Signal recognition particle 9 kDa protein presents a mixed surface. Its helices and strands expose methionines, valines and leucines among histidines and charged side chains, so a binder has to cover nonpolar patches without burying polar groups that lack a partner.

Target sequence: MPYYQTWEEFARAAEKLYLADPMKVRVVLKYRHCDGNLCIKVTDNAVCLQYKTDQAQDVKKIEKLHGKLMRLMVSKETHSGSMETD

Starting design, a 65-residue minibinder: LKEFLKLFKSEEAKQEFIHMMKIQHAQELQQQFNEVRDRFYRSIENGPEEDEDELKLNLDLSFLQ

Modelled complex:
């Protein structure tokens, strides 16, 4: 529930959560124009990882993570989880 | 897509179809990400831009199977 204080911890946790069960993970990106914060949430409905920022340099980090997760999502070399879901 | 997956002759053909669906979904998500990214950049450079509602994109990396 709480926001991560550092991007590195958030990104590491998000990647770990995704690799554990890619089919359950959602990424939510929310921009709040009233206070200028960009919020990113990665969750599987049990674990909720959140990070928010008002810094432009964090946008590149978020974009990089988002792209990495999308590459993992489309990869034919899904790790262990996808074979079990059928 | 509901029953198309059971029409496949092999697990390999089924996985290839799912792979193509994932690629199309990823392209759509990238477009949505770019829109949120651009709004955030404008907010940082110009301050709060408008009284538009929050832009919420559900970047769901799991798609229907």
């Amino acid at each position: 529930m709480p926001y991560y204080q550092t991007w590195e911890e958030f990104a590491r946790a998000a990647e770990k959560l995704y690799l554990a069960d890619p089919m359950k993970v959602r990424v939510v990106l929310k921009y709040r124009h009233c206070d200028g914060n960009l919020c990113i949430k990665v969750t599987d409905n049990a674990v909720c990882l959140q990070y928010k920022t008002d810094q432009a340099q964090d946008v590149k980090k978020i974009e990089k993570l988002h792209g990495k997760l999308m590459r993992l999502m489309v990869s034919k070399e899904t790790h262990s989880g996808s074979m079990e879901t059928d | 897509l509901k029953e198309f997956l059971k029409l496949f002759k092999s697990e390999e053909a089924k996985q290839e179809f799912i792979h193509m669906m994932k690629i199309q979904h990823a392209q759509e998500l990238q477009q949505q990400f770019n829109e949120v990214r651009d709004r955030f950049y404008r907010s940082i450079e110009n301050g709060p831009e408008e009284d538009e509602d929050e832009l919420k994109l559900n970047l769901d990396l799991s798609f229907l199977q």

In the starting model, the binder's second helix ran from target Val74 and Met70 past His66 to Tyr31 and Ala56, while a binder strand and its flanking loops lay beside the target's strands. All structures and binding outcomes here are predictions, with no affinity measurements behind them. Each step mutated the template, meaning the best design up to that point, and was compared with it.

## Step 1: Glu16→Asp

Glu16→Asp, in the binder's second helix, left predicted binding unchanged. Neither acid held a steady contact with the target, which probably explains why the shorter side chain mattered little. A backbone hydrogen bond from binder Glu50 to target His33 disappeared without evident cost. The starting design remained the template.

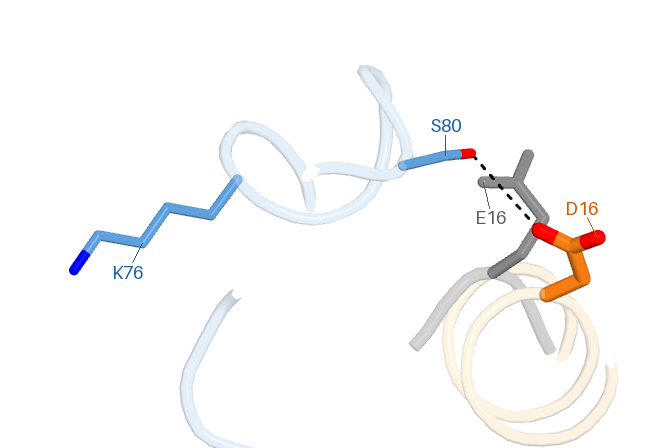
Glu16→Asp near target Lys76 and Ser80, with the old side chain in gray, the new one in orange and target residues in blue. Only one of the repeated predictions is pictured each time, with dashes for its possible hydrogen bonds; only those that persist from model to model count as bonds in the text.

## Step 2: Gln30→Ile

Gln30→Ile, midway along the same helix, was equivalent by the score and was not kept. Glutamine and isoleucine each only grazed target His66 and Met70, so the added hydrophobicity brought no new packing.

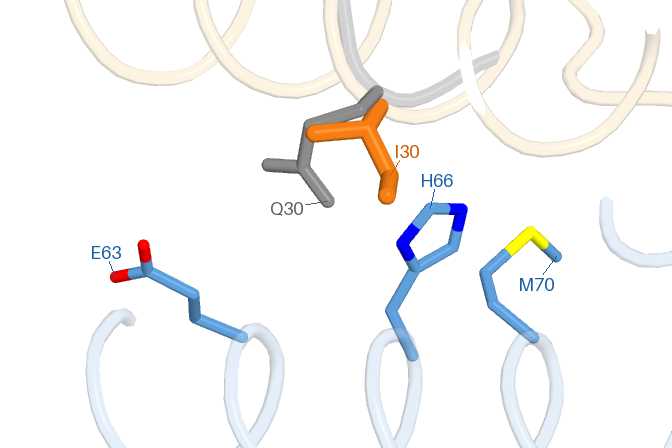
Gln30→Ile beside target Glu63, His66 and Met70.

## Step 3: Arg39→Lys

With Arg39→Lys, the modelled interaction stayed about as strong. This helix position kept its positive charge and its marginal contact with target Tyr31. Binder Leu57 gained packing against target His66, but the template was not displaced.

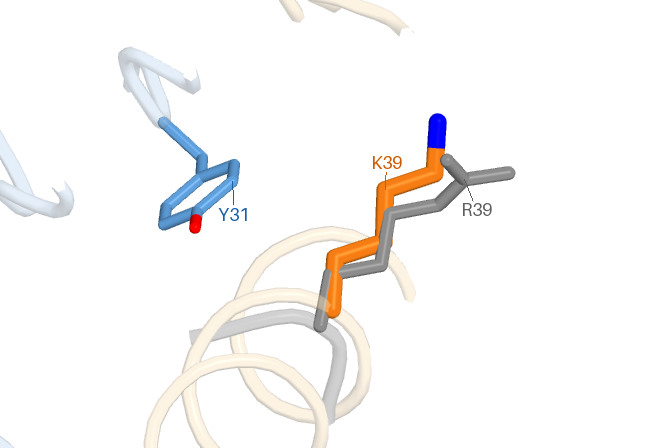
Arg39→Lys next to target Tyr31.

## Step 4: Ile44→Met

Ile44→Met, near the end of the helix, was not expected to alter affinity. Both side chains rested on target Ala56, suggesting that a branched or a flexible nonpolar group could cover this small patch. Isoleucine stayed.

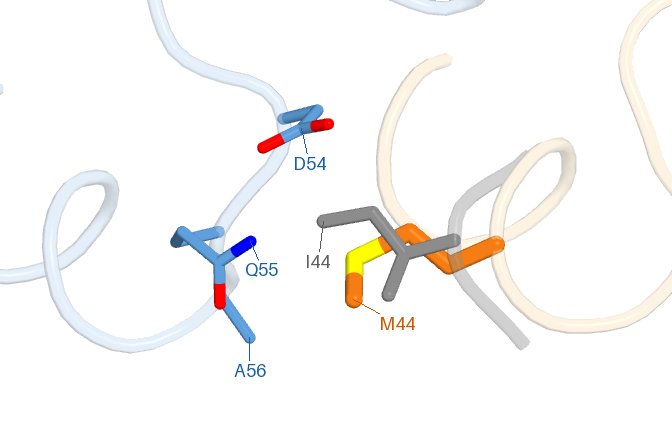
Ile44→Met with target Asp54, Gln55 and Ala56.

## Step 5: Glu50→Tyr and Asp60→Gly

Glu50→Tyr and Asp60→Gly, in the loops on either side of the binder's strand, were predicted to boost binding, and both entered the template. Tyr50 only brushed target His33, where Glu50 had made a backbone hydrogen bond. Asp60 had packed against target Arg26, whereas Gly60 lay loosely by Pro22, Met23 and Val25.

Along the helix, binder Gln30 gained a hydrogen bond to target His66, and binder His19 replaced Lys22 against target Val74. Glycine's backbone freedom may have let the binder settle differently, but neither mutation was tested alone.

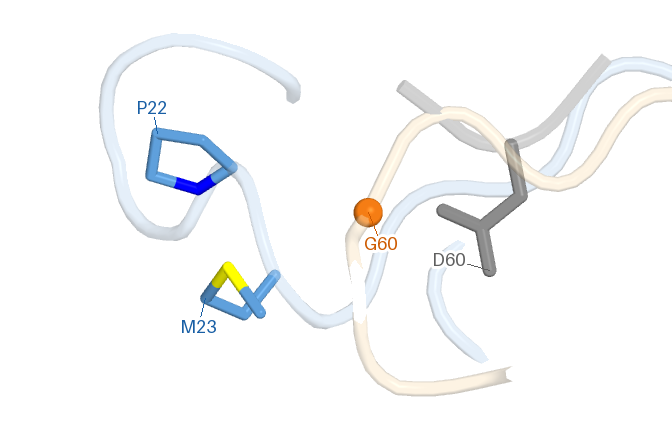
Asp60→Gly near target Pro22 and Met23, with the old binder laid onto the new pose.

## Step 6: Ile23→Phe and Leu57→Val

Ile23→Phe in the helix and Leu57→Val in the strand reduced predicted binding and were dropped. Phenylalanine lost the packing that isoleucine had made against target Val74, and Val57 lacked leucine's main-chain hydrogen bond with target Val27. Binder Gln30 also lost its bond to target His66. A poorly fitting ring, loosened strand pairing or both could have been responsible.

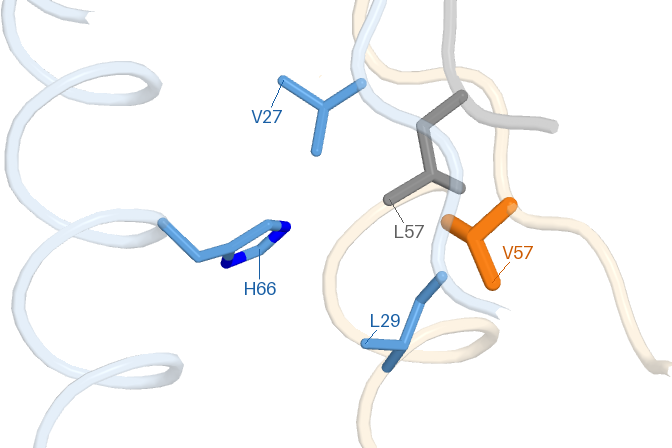
Leu57→Val among target Val27, Leu29 and His66.

## Step 7: Glu16→Val and Phe33→Asp

The helix mutations Glu16→Val and Phe33→Asp were far inferior by the score and were rejected. The variant could not be placed reliably on the target, so its contacts are unknown. In the template, Glu16 formed a salt bridge with target Lys76, and Phe33 nestled against target Ile62, Glu63 and His66. Replacing that ring with a negative charge beside Glu63 is a plausible cause, although removing the salt bridge may have contributed.

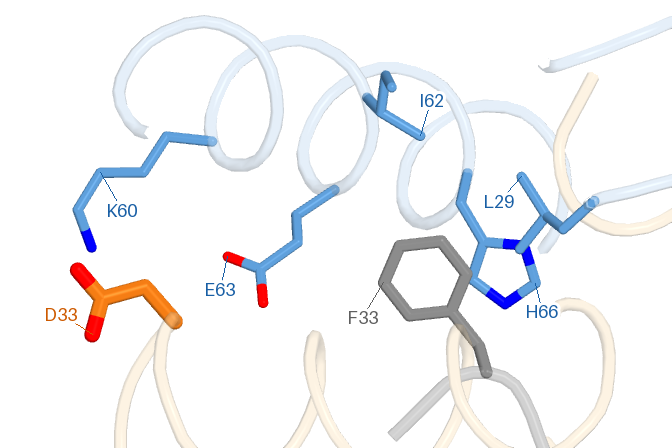
Phe33→Asp with target Leu29, Ile62, Glu63 and His66, the variant laid onto the earlier design's pose.

## Step 8: Asn58→His

Asn58→His, in the strand, made no appreciable difference to predicted binding. Asparagine had packed against target Arg26, while histidine only skimmed Arg26 and Val27. Helix contacts shifted too: binder Gln30 traded its hydrogen bond to target His66 for packing on Met70, which binder Ala26 and Leu29 released. Gains and losses may have cancelled, and Asn58 was retained.

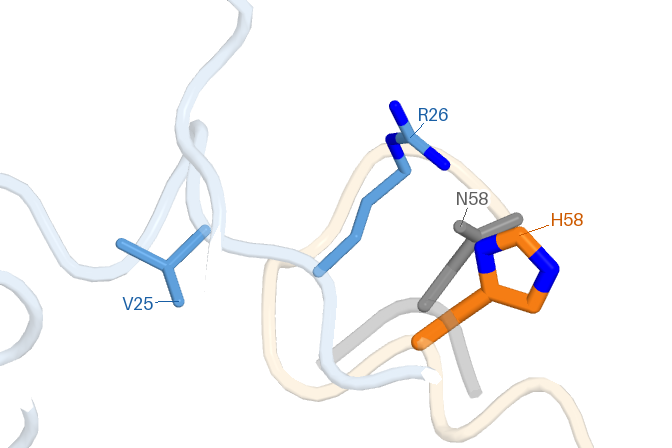
Asn58→His beside target Val25 and Arg26.

## Step 9: Lys22→Arg

Lys22→Arg made the modelled interaction stronger and was carried forward. Lysine had simply lain against target Met73. From the same helix position, arginine kept that packing, hydrogen-bonded to the Met73 backbone, and both packed against and hydrogen-bonded to target His79. Its flat guanidinium group offers more donors and a broader surface than lysine's amine, which probably suited this end of the target helix.

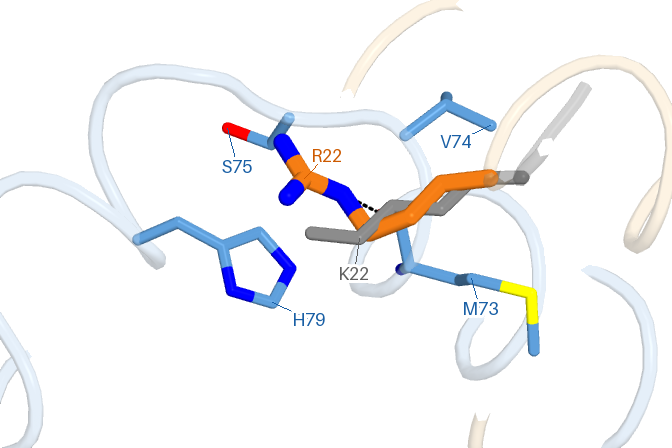
Lys22→Arg with target Met73, Val74, Ser75 and His79.

## Step 10: Phe40→Ile

Phe40→Ile, late in the helix, was expected to enhance affinity and joined the template. Isoleucine kept the contacts with target Tyr31 and Val59 but gave up Ala56. Nearby, binder Tyr41 gained packing on target Lys60 and a hydrogen bond to Glu63, and binder Arg37 packed against that same glutamate. The smaller side chain may have let this stretch seat better, even though binder Arg22 lost its bond to the target's Met73 backbone.

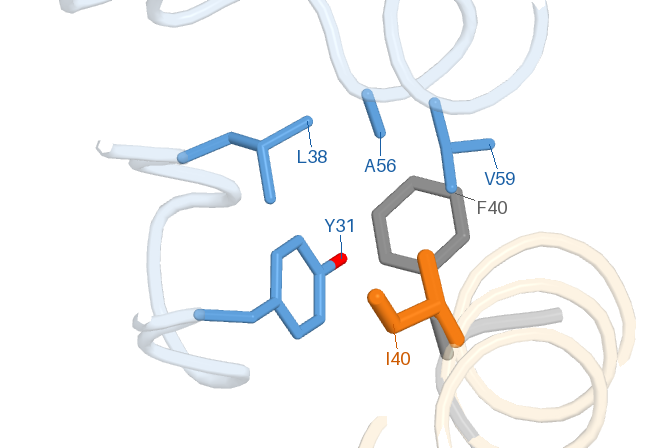
Phe40→Ile among target Tyr31, Leu38, Ala56 and Val59.

## Step 11: Gln30→Ser and Gln65→Glu

Gln30→Ser in the helix and Gln65→Glu at the C-terminus were predicted to diminish binding, so neither was kept. Serine, presumably too short, lost the hydrogen bond to target His66. Glu65 made no lasting contact, whereas glutamine had bonded to the backbone of target Met23, perhaps through an amide donor that glutamate lacks. The share of each loss could not be separated.

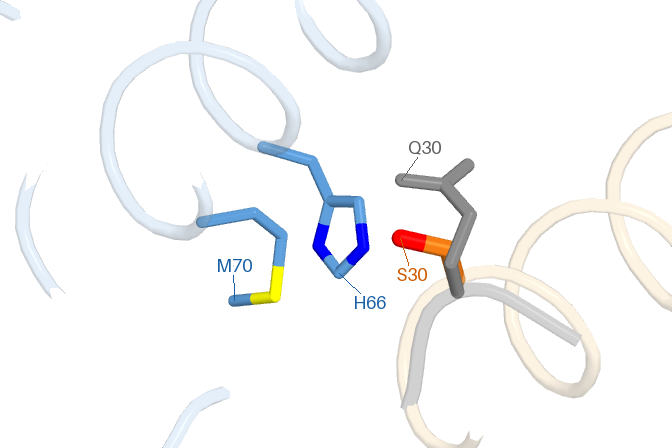
Gln30→Ser near target His66 and Met70.

## Step 12: Ile18→Asn and Tyr41→Leu

After Ile18→Asn and Tyr41→Leu, both in the second helix, the modelled interaction got weaker and the template stood. Leucine still touched target Val59, but lost tyrosine's packing on Lys60 and had no hydroxyl to offer Glu63. Binder position 18 had no steady target contact in either form, though asparagine there could have destabilized the helix.

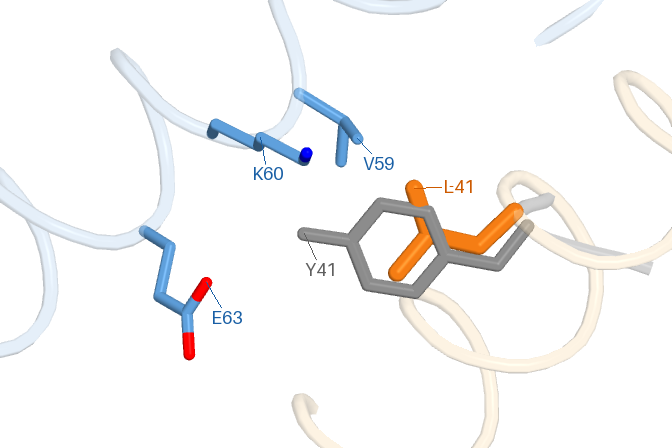
Tyr41→Leu beside target Val59, Lys60 and Glu63.

## Step 13: Arg39→Val and Asp53→Ala

Arg39→Val in the helix and Asp53→Ala in the strand left predicted binding unchanged and were not adopted. Valine gave up only a glancing contact with target His33. Alanine lost aspartate's hydrogen bond and packing with His33 but preserved main-chain pairing with target Tyr31, suggesting that the carboxylate was dispensable.

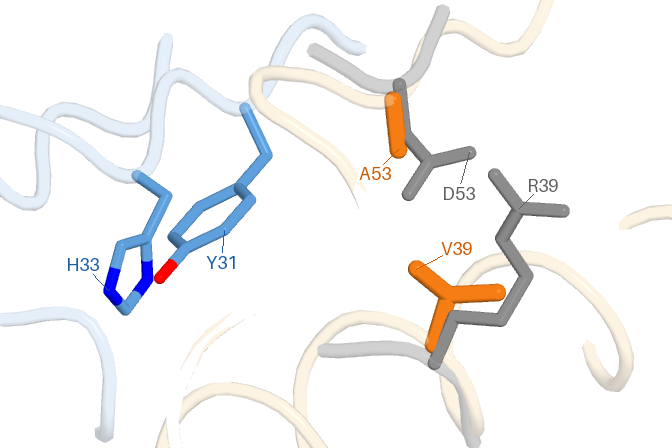
Asp53→Ala and Arg39→Val with target Tyr31 and His33.

## Step 14: Pro48→Ser and Asp53→Ile

Pro48→Ser in the loop and Asp53→Ile in the strand were together superior by the score, giving a new template. Serine largely gave up proline's contact with target His33. Isoleucine also left His33, but kept the main-chain bond with target Tyr31 and added packing against it, as did binder Ser43. A β-branched hydrophobic residue suits both a strand and an aromatic neighbour, although the loop mutation may share the credit.

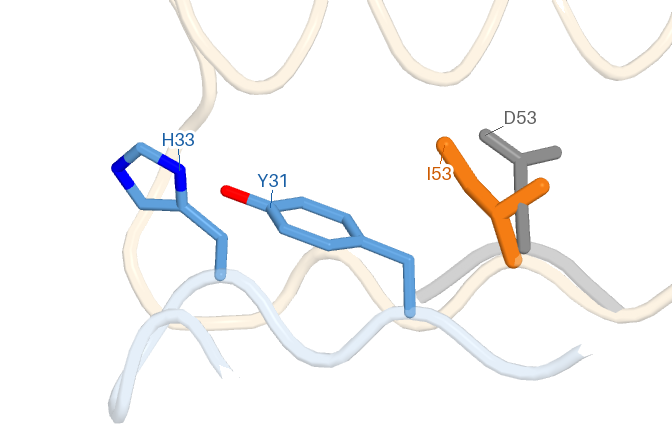
Asp53→Ile next to target Tyr31 and His33.

## Step 15: Asn58→Leu

Asn58→Leu was expected to reduce affinity and was set aside. In place of asparagine's packing on target Arg26, leucine made only faint contact with Met23, Val25 and Arg26. Farther off, binder Arg22 let go of target His79, and binder Glu52 lost its salt bridge with target Arg32. Histidine had loosened the Arg26 contact without penalty, so leucine's lack of polarity or these distant losses seem likelier causes.

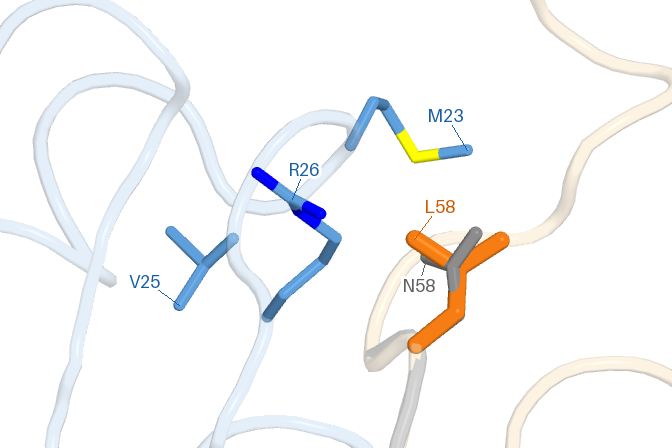
Asn58→Leu near target Met23, Val25 and Arg26.

## Step 16: Ala26→Ile and Ile53→Phe

Ala26→Ile in the helix and Ile53→Phe in the strand made the modelled interaction much weaker, and both were discarded. Ile26 reached target Met73 and Val74 as well as alanine's partner Met70, but neighbouring binder Arg22 lost target His79. Phe53 still packed against target Tyr31, yet its main-chain hydrogen bond was gone. Extra bulk at either position may have pushed the chains apart.

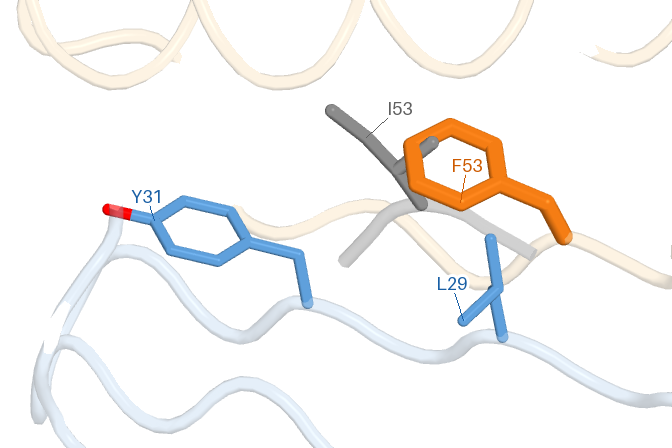
Ile53→Phe with target Leu29 and Tyr31, the old binder laid onto the new pose.

## Step 17: Asp51→Gly and Gly60→Met

The loop mutations Asp51→Gly and Gly60→Met sharply reduced predicted binding and were not retained. Gly51 kept the main-chain bond to target His33. Met60 packed against target Met23, which glycine had only brushed, while binder Gln65 lost its hydrogen bond to that residue. The links from binder Gly47 to target His33 and from binder Glu52 to target Arg32 also broke, suggesting a disturbance at both ends of the strand.

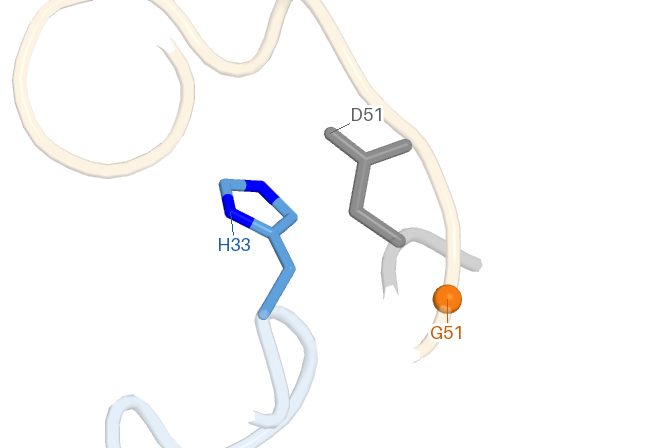
Asp51→Gly beside target His33.

## Step 18: Gly60→Met

Gly60→Met alone was inferior by the score, so glycine stayed. Methionine again packed against target Met23, and binder Gln65 and Glu52 again lost their respective hydrogen bond and salt bridge. The new packing apparently did not repay the change to the loop. The milder penalty implies that Asp51→Gly added to the previous loss, possibly by making its own loop too flexible.

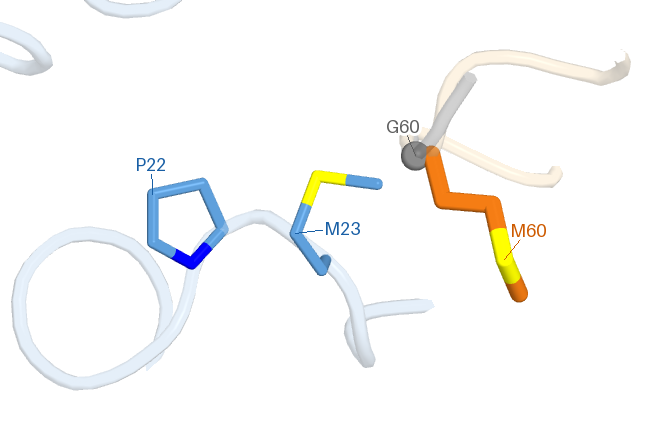
Gly60→Met near target Pro22 and Met23.

## Step 19: Glu52→Tyr and Asn58→Asp

With the strand mutations Glu52→Tyr and Asn58→Asp, predicted binding held level and the template was kept. Tyrosine forfeited the salt bridge with target Arg32 but packed against both Arg32 and Lys30. Aspartate maintained the packing on target Arg26 and added a salt bridge to it. The changes may have offset each other, or each may have mattered little.

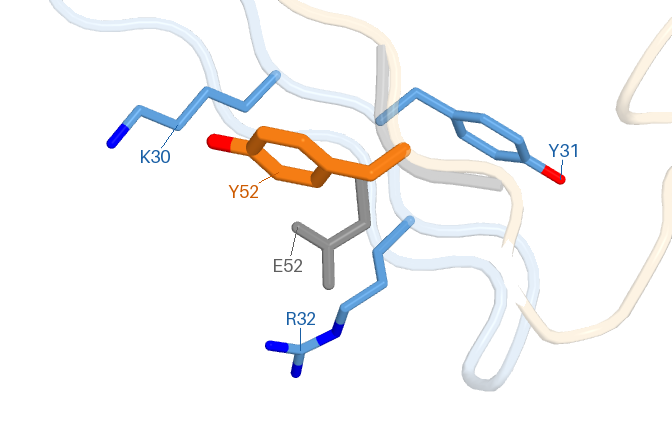
Glu52→Tyr with target Lys30, Tyr31 and Arg32.

## The resulting design

The best design was the template from step 14, far superior to the start by the score and with a confidently predicted interface. It carried Lys22→Arg, Phe40→Ile, Pro48→Ser, Glu50→Tyr, Asp53→Ile and Asp60→Gly.

Final sequence: LKEFLKLFKSEEAKQEFIHMMRIQHAQELQQQFNEVRDRIYRSIENGSEYDEIELKLNLGLSFLQ

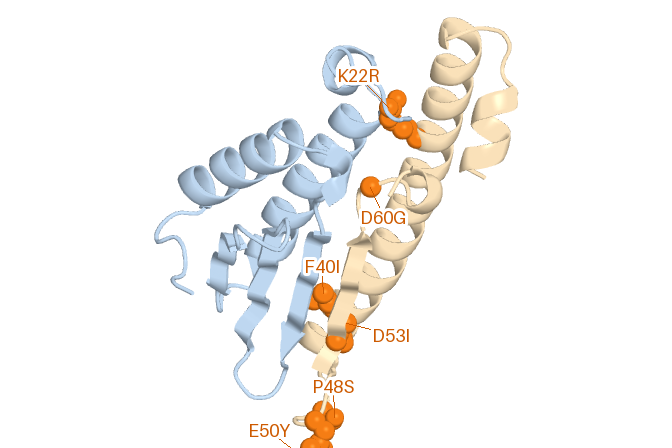
The whole final complex, with the target in pale blue, the binder in pale orange and side chains that differ from the start as orange spheres.

## What this target wants from a binder

The predictions favored a long helix with a closely fitted nonpolar face. Binder Ile23, Ala26 and Leu29 covered target Met70, Met73 and Val74, and binder Phe33 lay against target Ile62, Glu63 and His66. Single mutations gave the clearest support to isoleucine over phenylalanine at binder position 40, beside target Tyr31, and to arginine over lysine at 22, reaching target His79. Paired mutations suggested keeping the binder's hydrogen-bonding Gln30, Tyr41 and Gln65, while positions 39 and 44 tolerated the substitutions tried.

They also favored continuous backbone pairing of binder positions 51, 53, 55, 57 and 59 with target His33, Tyr31, Leu29, Val27 and Val25. Along that stretch, the preferred design had aspartate at 51, isoleucine at 53, a polar residue at 58 and glycine at 60.

The models disfavored leucine at binder position 58, methionine at 60 and, by inference, glycine at 51. Less certainly, because each came with another mutation, they argued against an acid at 33, valine at 57 and added bulk at 23, 26 or 53.